# Designing a binder for a tail assembly chaperone, one swap at a time

What does a small helical protein need in order to hold this target? The target is a tail assembly chaperone, a protein that helps build the tails of bacterial viruses. Both structures and outcomes here are computed, and no experiment has tested them.

Target: MSETAPEEIPTVSYQDPDTGEVHTRPMTEDEIARMRKEETVDTLRTQADEAIAYLDARIDLCLLFMGNPAPTPEQTAEQIKVLSDLSAYSAGTLKRLIVVLGELTRRPVGLW

Starting binder: MSKEEKKKKLAEKVDESYDSKIEIIKTLMKEAKPDDPEDLELIKKLGNQLIKNAKVEKEILKYLIEKAN

Folding the sequences together gives this model.
């Protein structure tokens, strides 16, 4: 995100219901903030699908390991790494859930 | 405390910890009631994945405790 003011101010257009004429005005700061919030939520939706795929792959490795009746010490060490990775990525996914809940329910994000 | 008693106590703590985490996640999902179906779907996806993770993590950790030694 650029820290400088945008070169262009986003605008909104609307049609006069009586005349049919299209009018354009600059977005208010509240409208800009809402637009930015919607963009953030859309990004989170995309990231959620990627996170789910990553986590499901690790879950499958865990289930495969637990079905092995005689794992070698090397297989066990590798599985501990998989568990550590699953746990770390799960913490990131919980953070994503908390951010989504903050965006959708508390509306703290408009002018924060 | 015997080695077997320590393993059992540790497994019980693992159960309690993950079951509490699952309950918290379920509560968060229940309390968030967005009107937009796409937002509800996002919360469901993330919450359900976290519950799935917690269940698998619980079972593999208990399995490793059982196999210790």
């Amino acid at each position: 995100m650029s820290e400088t003011a945008p070169e262009e101010i986003p605008t909104v257009s609307y049609q006069d219901p009586d005349t049919g004429e299209v009018h354009t005005r600059p977005m208010t700061e509240d409208e800009i903030a809402r637009m930015r919030k919607e963009e953030t939520v859309d990004t989170l939706r995309t990231q959620a699908d990627e996170a789910i795929a990553y986590l499901d792959a690790r879950i499958d490795l865990c289930l495969l390991f637990m079905g092995n009746p005689a794992p070698t010490p090397e297989q066990t060490a590798e599985q501990i790494k998989v568990l550590s990775d699953l746990s770390a990525y799960s913490a990131g996914t919980l953070k994503r859930l908390i951010v989504v809940l903050g965006e959708l329910t508390r509306r703290p994000v408009g002018l924060w | 405390m015997s080695k077997e008693e320590k393993k059992k106590k540790l497994a019980e703590k693992v159960d309690e910890s993950y079951d509490s985490k699952i309950e918290i996640i379920k509560t968060l999902m229940k309390e968030a009631k967005p009107d937009d179906p796409e937002d509800l779907e996002l919360i469901k996806k993330l919450g359900n994945q976290l519950i799935k993770n917690a269940k698998v993590e619980k079972e593999i950790l208990k399995y490793l405790i059982e196999k210790a030694n």

How does the starting design sit? Helix 2 of the binder does nearly all the work, with L28 reaching over from helix 1 to the target's L101. Along helix 2, greasy side chains (L42, I43, L46, L50, V56, I60, Y63, L64) lie against a largely greasy groove. Around them run charged pairs: D39 with the target's R45, K45 with D49, and K52 with D56. Q49, N53 and E57 add hydrogen bonds. Which of these can change?

## E38K

E38 sits at the start of the binder's helix 2. Does E38K weaken binding? No, predicted binding looks unaffected, and the working design stays as it is. E38 only grazes the target's R45, and K38 does the same. The charge flips, but with so little contact there is probably little to gain or lose.

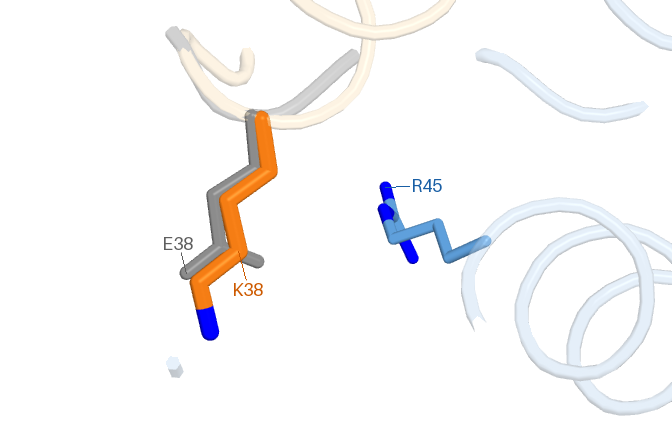
Close-up of E38K beside the target's R45, with the old side chain gray, the new one orange and the target blue. Throughout, dashed lines are the polar contacts of just the one model drawn; the text goes by what most predictions agree on, which may be fewer bonds.

## E38R

Same position, another positive residue. Could E38R give the binder a tighter hold on the target? Yes, a tighter hold is predicted, and R38 joins the working design. Is that odd, with R38 and the target's R45 carrying like charges? Charge alone would argue against it, but R38 now lies against R45 where E38 and K38 hardly met it, so the larger side chain may pay its way through surface. Further along, L61 also gains contact with L83.

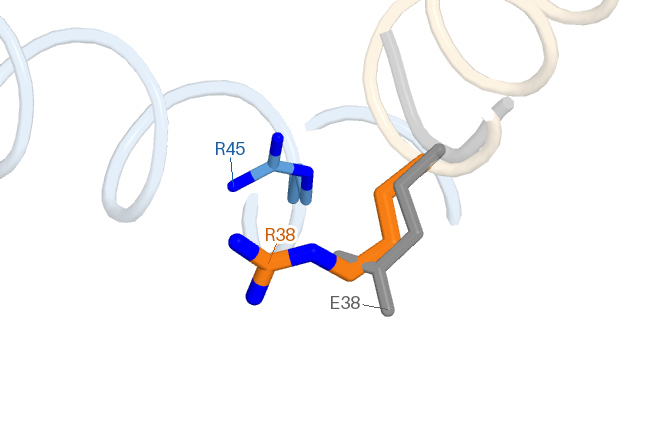
Close-up of E38R beside the target's R45.

## L42S and K52R

Now two swaps on helix 2, one trading grease for a small polar residue, the other keeping a positive charge. Is binding to the target preserved, improved or reduced following L42S with K52R? Reduced, and by a large margin in the prediction; the working design stands. L42 had rested on the target's L44, R45 and V100, while K52 paired with D56 and covered I59. The candidate's modelled placement is too uncertain to read new contacts from. Losing L42's greasy surface may hurt, but the two swaps can't be separated.

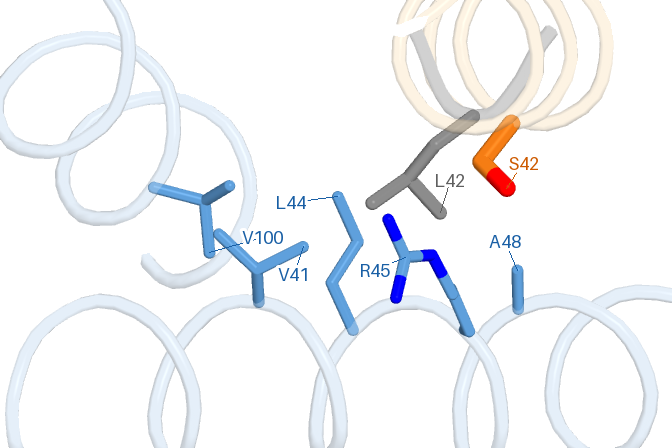
Close-up of L42S, with the target's V41, L44, R45, A48 and V100.

## K52D and Y63A

Does K52D, paired with Y63A, weaken binding? Yes, far weaker binding is predicted, and neither swap is kept. K52 had paired with the target's D56, so an aspartate there would set negative against negative. Y63 had covered F65 and M66 and hydrogen-bonded to the backbone of N68, and alanine is too small to replace all that. Either loss might matter. Again the model settles on no reliable arrangement, so the blame can't be divided.

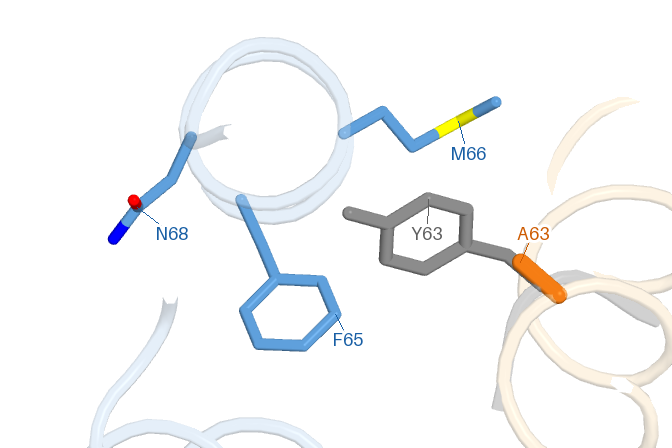
Close-up of Y63A, with the target's F65, M66 and N68.

## P34W and L61W

What about two big aromatics, one in the loop before helix 2 and one near that helix's end? Could P34W and L61W together give the binder a tighter hold on the target? No, a much looser hold is predicted, and the working design is unchanged. W34 finds no lasting contact where P34 had touched L104, while W61 stays on L83. Elsewhere L42 lets go of V100, I43 of L101 and L50 of L97, despite new contacts from L28, L46 and N53. The added bulk may disturb the fit, though which tryptophan does so is unknown.

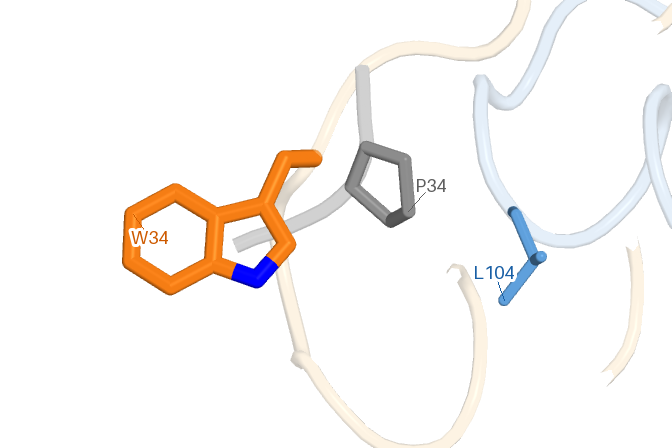
Close-up of P34W, with the target's L104.

## V56I and I60M

Is binding preserved, improved or reduced when V56I and I60M go in together? Preserved, by prediction, so the working design is not replaced. I56 covers the target's I59 and C62 just as V56 did. M60 keeps I60's contacts with C62, M66, Q79 and L83, and adds F65. One greasy side chain stands in for another at each position, which may be why so little changes.

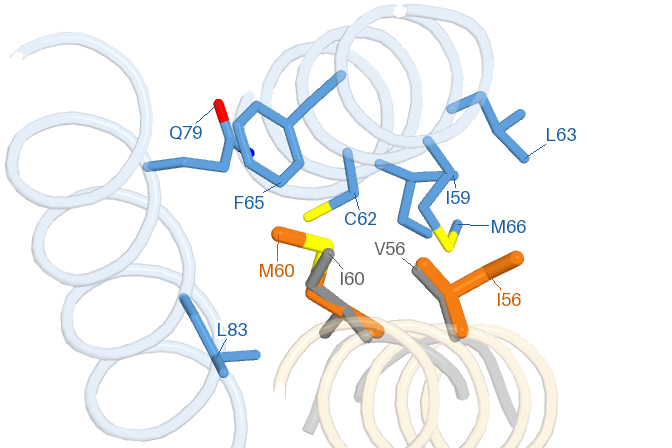
Close-up of V56I and I60M, with the target's I59, C62, L63, F65, M66, Q79 and L83.

## I60L

Leucine has the same atoms as isoleucine, branched differently. Does I60L weaken binding? Yes, weaker binding is predicted, and I60 stays. L60 picks up the target's F65 but leaves Q79. L50 also loses L97, and Y63 loses its hydrogen bond to the backbone of N68. Since size and greasiness match, the change in shape may be what costs.

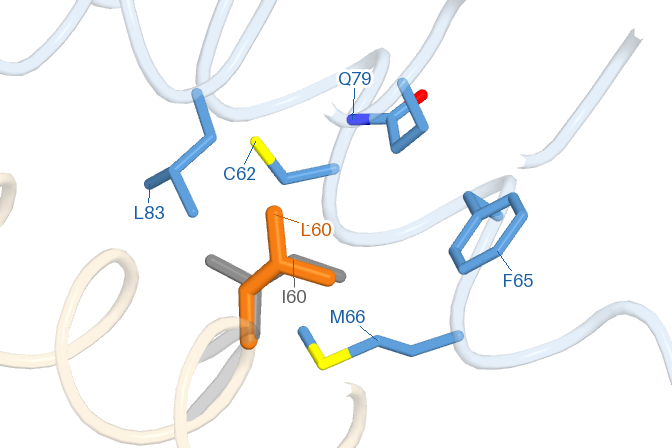
Close-up of I60L, with the target's C62, F65, M66, Q79 and L83.

## L28Y

Over to helix 1. Could L28Y give the binder a tighter hold on the target? No, a looser hold is expected, and L28 stays. Surprisingly, Y28 itself does well: it keeps L101 and adds V109. The losses fall on its neighbours, as L42 leaves V100, I43 leaves L104 and L50 leaves L97. A bulkier ring may gain its own contact at their expense.

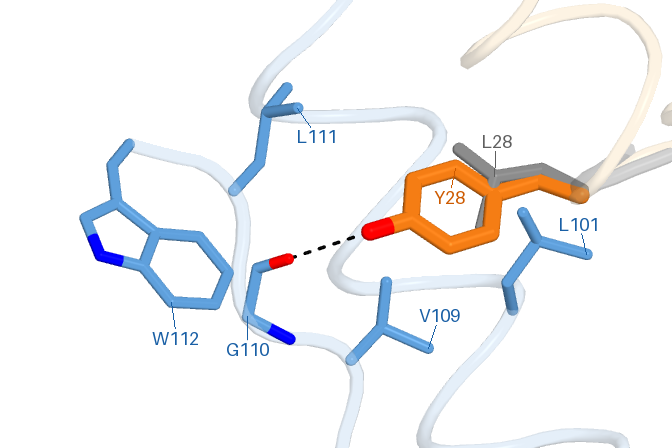
Close-up of L28Y, with the target's L101, V109, G110, L111 and W112.

## I60N

Would you put a polar residue in a greasy row? Is binding preserved, improved or reduced following I60N? Improved, the model predicts, and N60 enters the working design. It gives up M66 and L83 and keeps C62, but it now hydrogen-bonds to the target's Q79. A polar partner for a polar residue may suit this spot better than more grease. Elsewhere L46 reaches L44, L64 reaches I80, and K67 hydrogen-bonds to the backbone of P69.

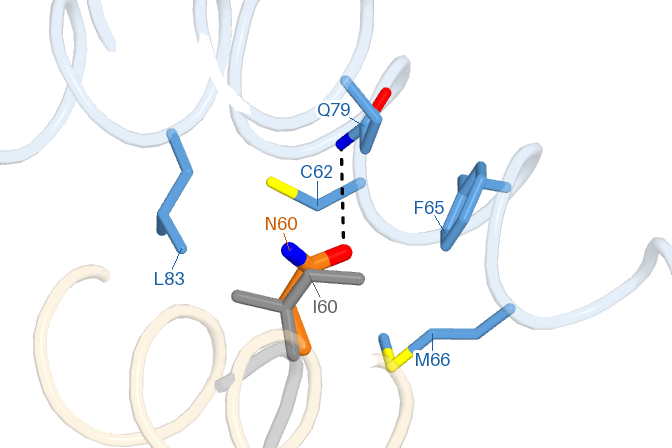
Close-up of I60N, with the target's C62, F65, M66, Q79 and L83.

## E57R

Does E57R weaken binding? Yes, by a large margin in the prediction, and E57 stays. R57 still lies on the target's L83, L86 and S87 and still hydrogen-bonds to S87, but the bond to S90 goes. The whole binder shifts, and L61 and L64 lose L83 and I80. A reversed charge may be poorly tolerated here, though the local contacts alone don't account for so large a drop.

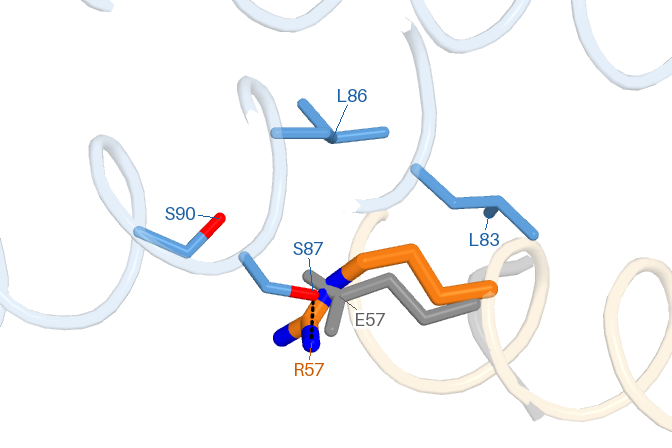
Close-up of E57R, with the target's L83, L86, S87 and S90.

## Q49R and Y63L

Could Q49R with Y63L give the binder a tighter hold on the target? No, a looser one is predicted, and the working design is kept. R49 does form a salt bridge with the target's D56, but K52 loses its own with that same residue, so one charge pair may simply replace another. L63 keeps M66 while losing F65 and the hydrogen bonds to the backbone of M66 and N68. New contacts from K21, E31 and N53 don't make up the difference, and neither swap can be singled out.

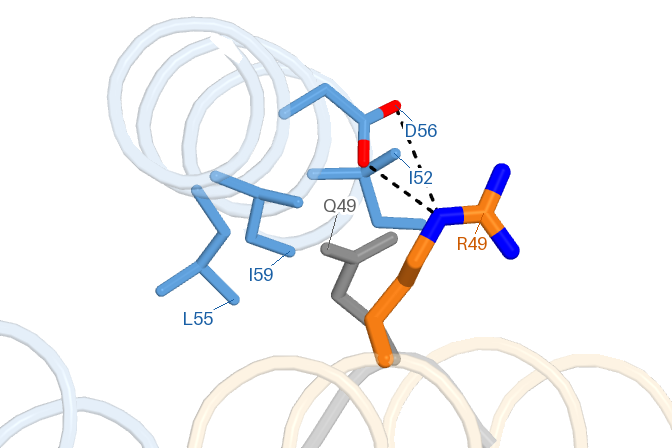
Close-up of Q49R, with the target's I52, L55, D56 and I59.

## L50I

Is binding preserved, improved or reduced following L50I, mid-helix? Reduced, according to the prediction, so L50 stays. I50 keeps T93 and L94 and gains L97, but leaves S90. Nearby, L46 trades L44 for R96. The contact changes are mixed and explain little; as the two residues are equally greasy, shape may again be the issue.

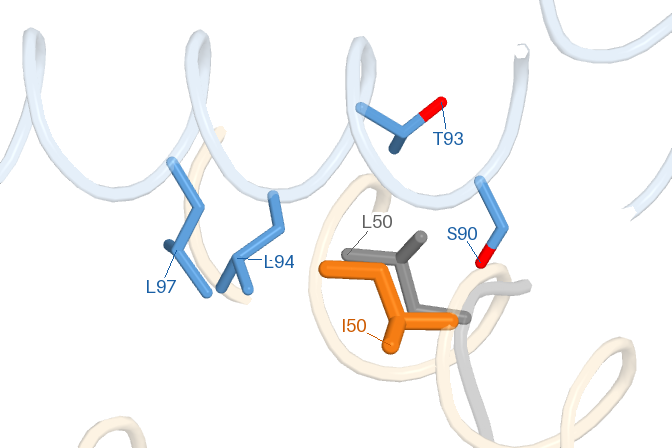
Close-up of L50I, with the target's S90, T93, L94 and L97.

## L28Y and N53D

L28Y returns, now with N60 in place and a partner on helix 2. Does L28Y with N53D weaken binding? No, it strengthens it in the prediction, and both swaps join the working design. Y28 now rests on the target's I98 rather than L101. D53 keeps N53's hydrogen bond to S90 and its contact with L55, and also covers L86 and S90. Is N53D the reason? Perhaps, but it was never tried alone, and the background differs from that of the earlier L28Y.

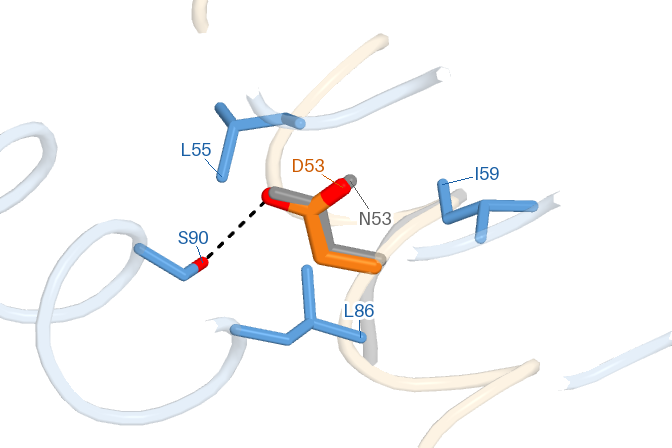
Close-up of N53D, with the target's L55, I59, L86 and S90.

## R38E and L61Y

Could R38E and L61Y together give the binder a tighter hold on the target? No, a looser hold is predicted, and R38 and L61 remain. Yet E38 now forms a salt bridge with the target's R45, and Y61 stays on L83. A32 and N60 even gain contacts, while D53 loses its packing on S90. So a new charge pair is no guarantee of a better candidate, and the contacts don't show which swap costs more.

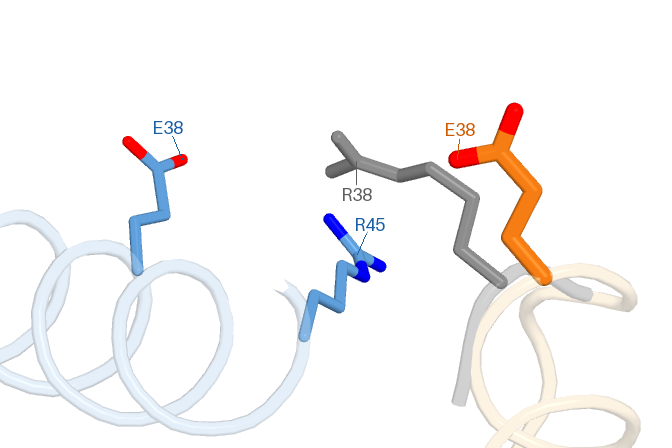
Close-up of R38E, with the target's E38 and R45.

## L42I and I43D

Is binding preserved, improved or reduced following L42I and I43D? Greatly reduced, by prediction, and neither is kept. I42 holds R45 but loses L44. D43 finds no lasting contact, where I43 had rested on L101. A charged side chain is a poor match for greasy L101, which may explain much of the drop, though L42I could contribute.

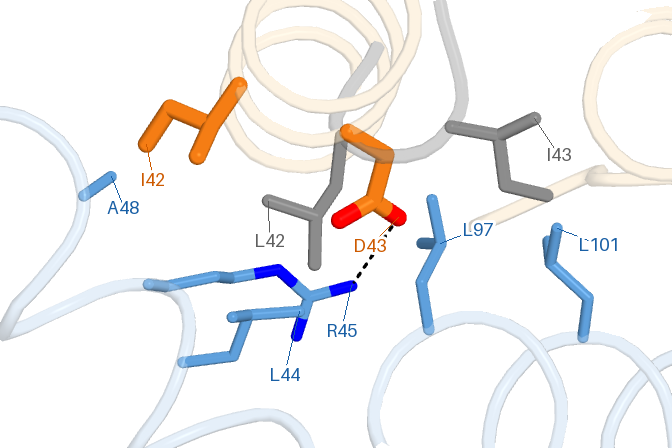
Close-up of L42I and I43D, with the target's L44, R45, A48, L97 and L101.

## R38E and E57R

Does swapping the charges at both positions, R38E with E57R, weaken binding? Yes, far weaker binding is predicted, and the working design holds. E38 has no lasting contact this time. R57 keeps E57's local contacts, yet K52 loses its salt bridge with D56. E57R alone brought a similarly large drop, so it may carry much of this one.

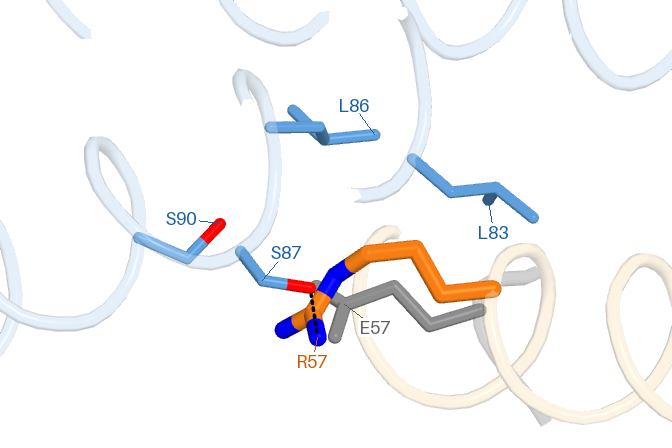
Close-up of E57R, with the target's L83, L86, S87 and S90.

## The final design

Where does that leave us? The overall best is the working design carrying L28Y, E38R, N53D and I60N, predicted to bind far better than the start.

Final binder: MSKEEKKKKLAEKVDESYDSKIEIIKTYMKEAKPDDPRDLELIKKLGNQLIKDAKVEKENLKYLIEKAN

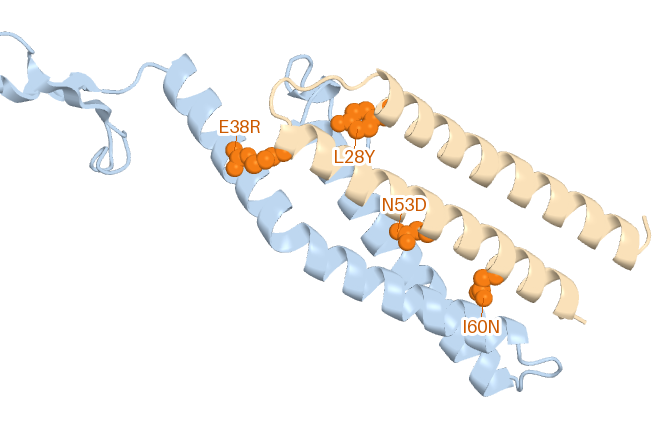
The whole final complex, with the target pale blue, the binder pale orange and the side chains that differ from the start as orange spheres.

## What this target wants from a binder

So what do the predictions favor? First, a greasy face along helix 2. L42, I43, L46, L50, V56, L61 and L64 cover the target's groove, and leucine beats isoleucine at 50. Changes at 42, 43 and 61 always came in losing pairs, so keeping those residues is sensible but not proven.

Second, one polar break in that row. At 60, asparagine is favored, leucine is worse than isoleucine, and methionine, tried alongside V56I, is neutral. In the final model N60 hydrogen-bonds to the backbone of C62 instead of Q79, so its exact partner is uncertain.

Third, charge in the right places. D39, K45 and K52 pair with the target's R45, D49 and D56, although the first two were never varied. E57 should stay acidic: arginine there fares badly both times. At 38, arginine is favored and lysine adds nothing.

Y63 looks worth keeping for its ring and its hydrogen bonds, though both replacements came with partners. Y28 and D53 are favored together, not separately proven. What to avoid? Acids against greasy residues such as L101, a positive charge at 57, and bulky aromatics added without regard to their neighbours.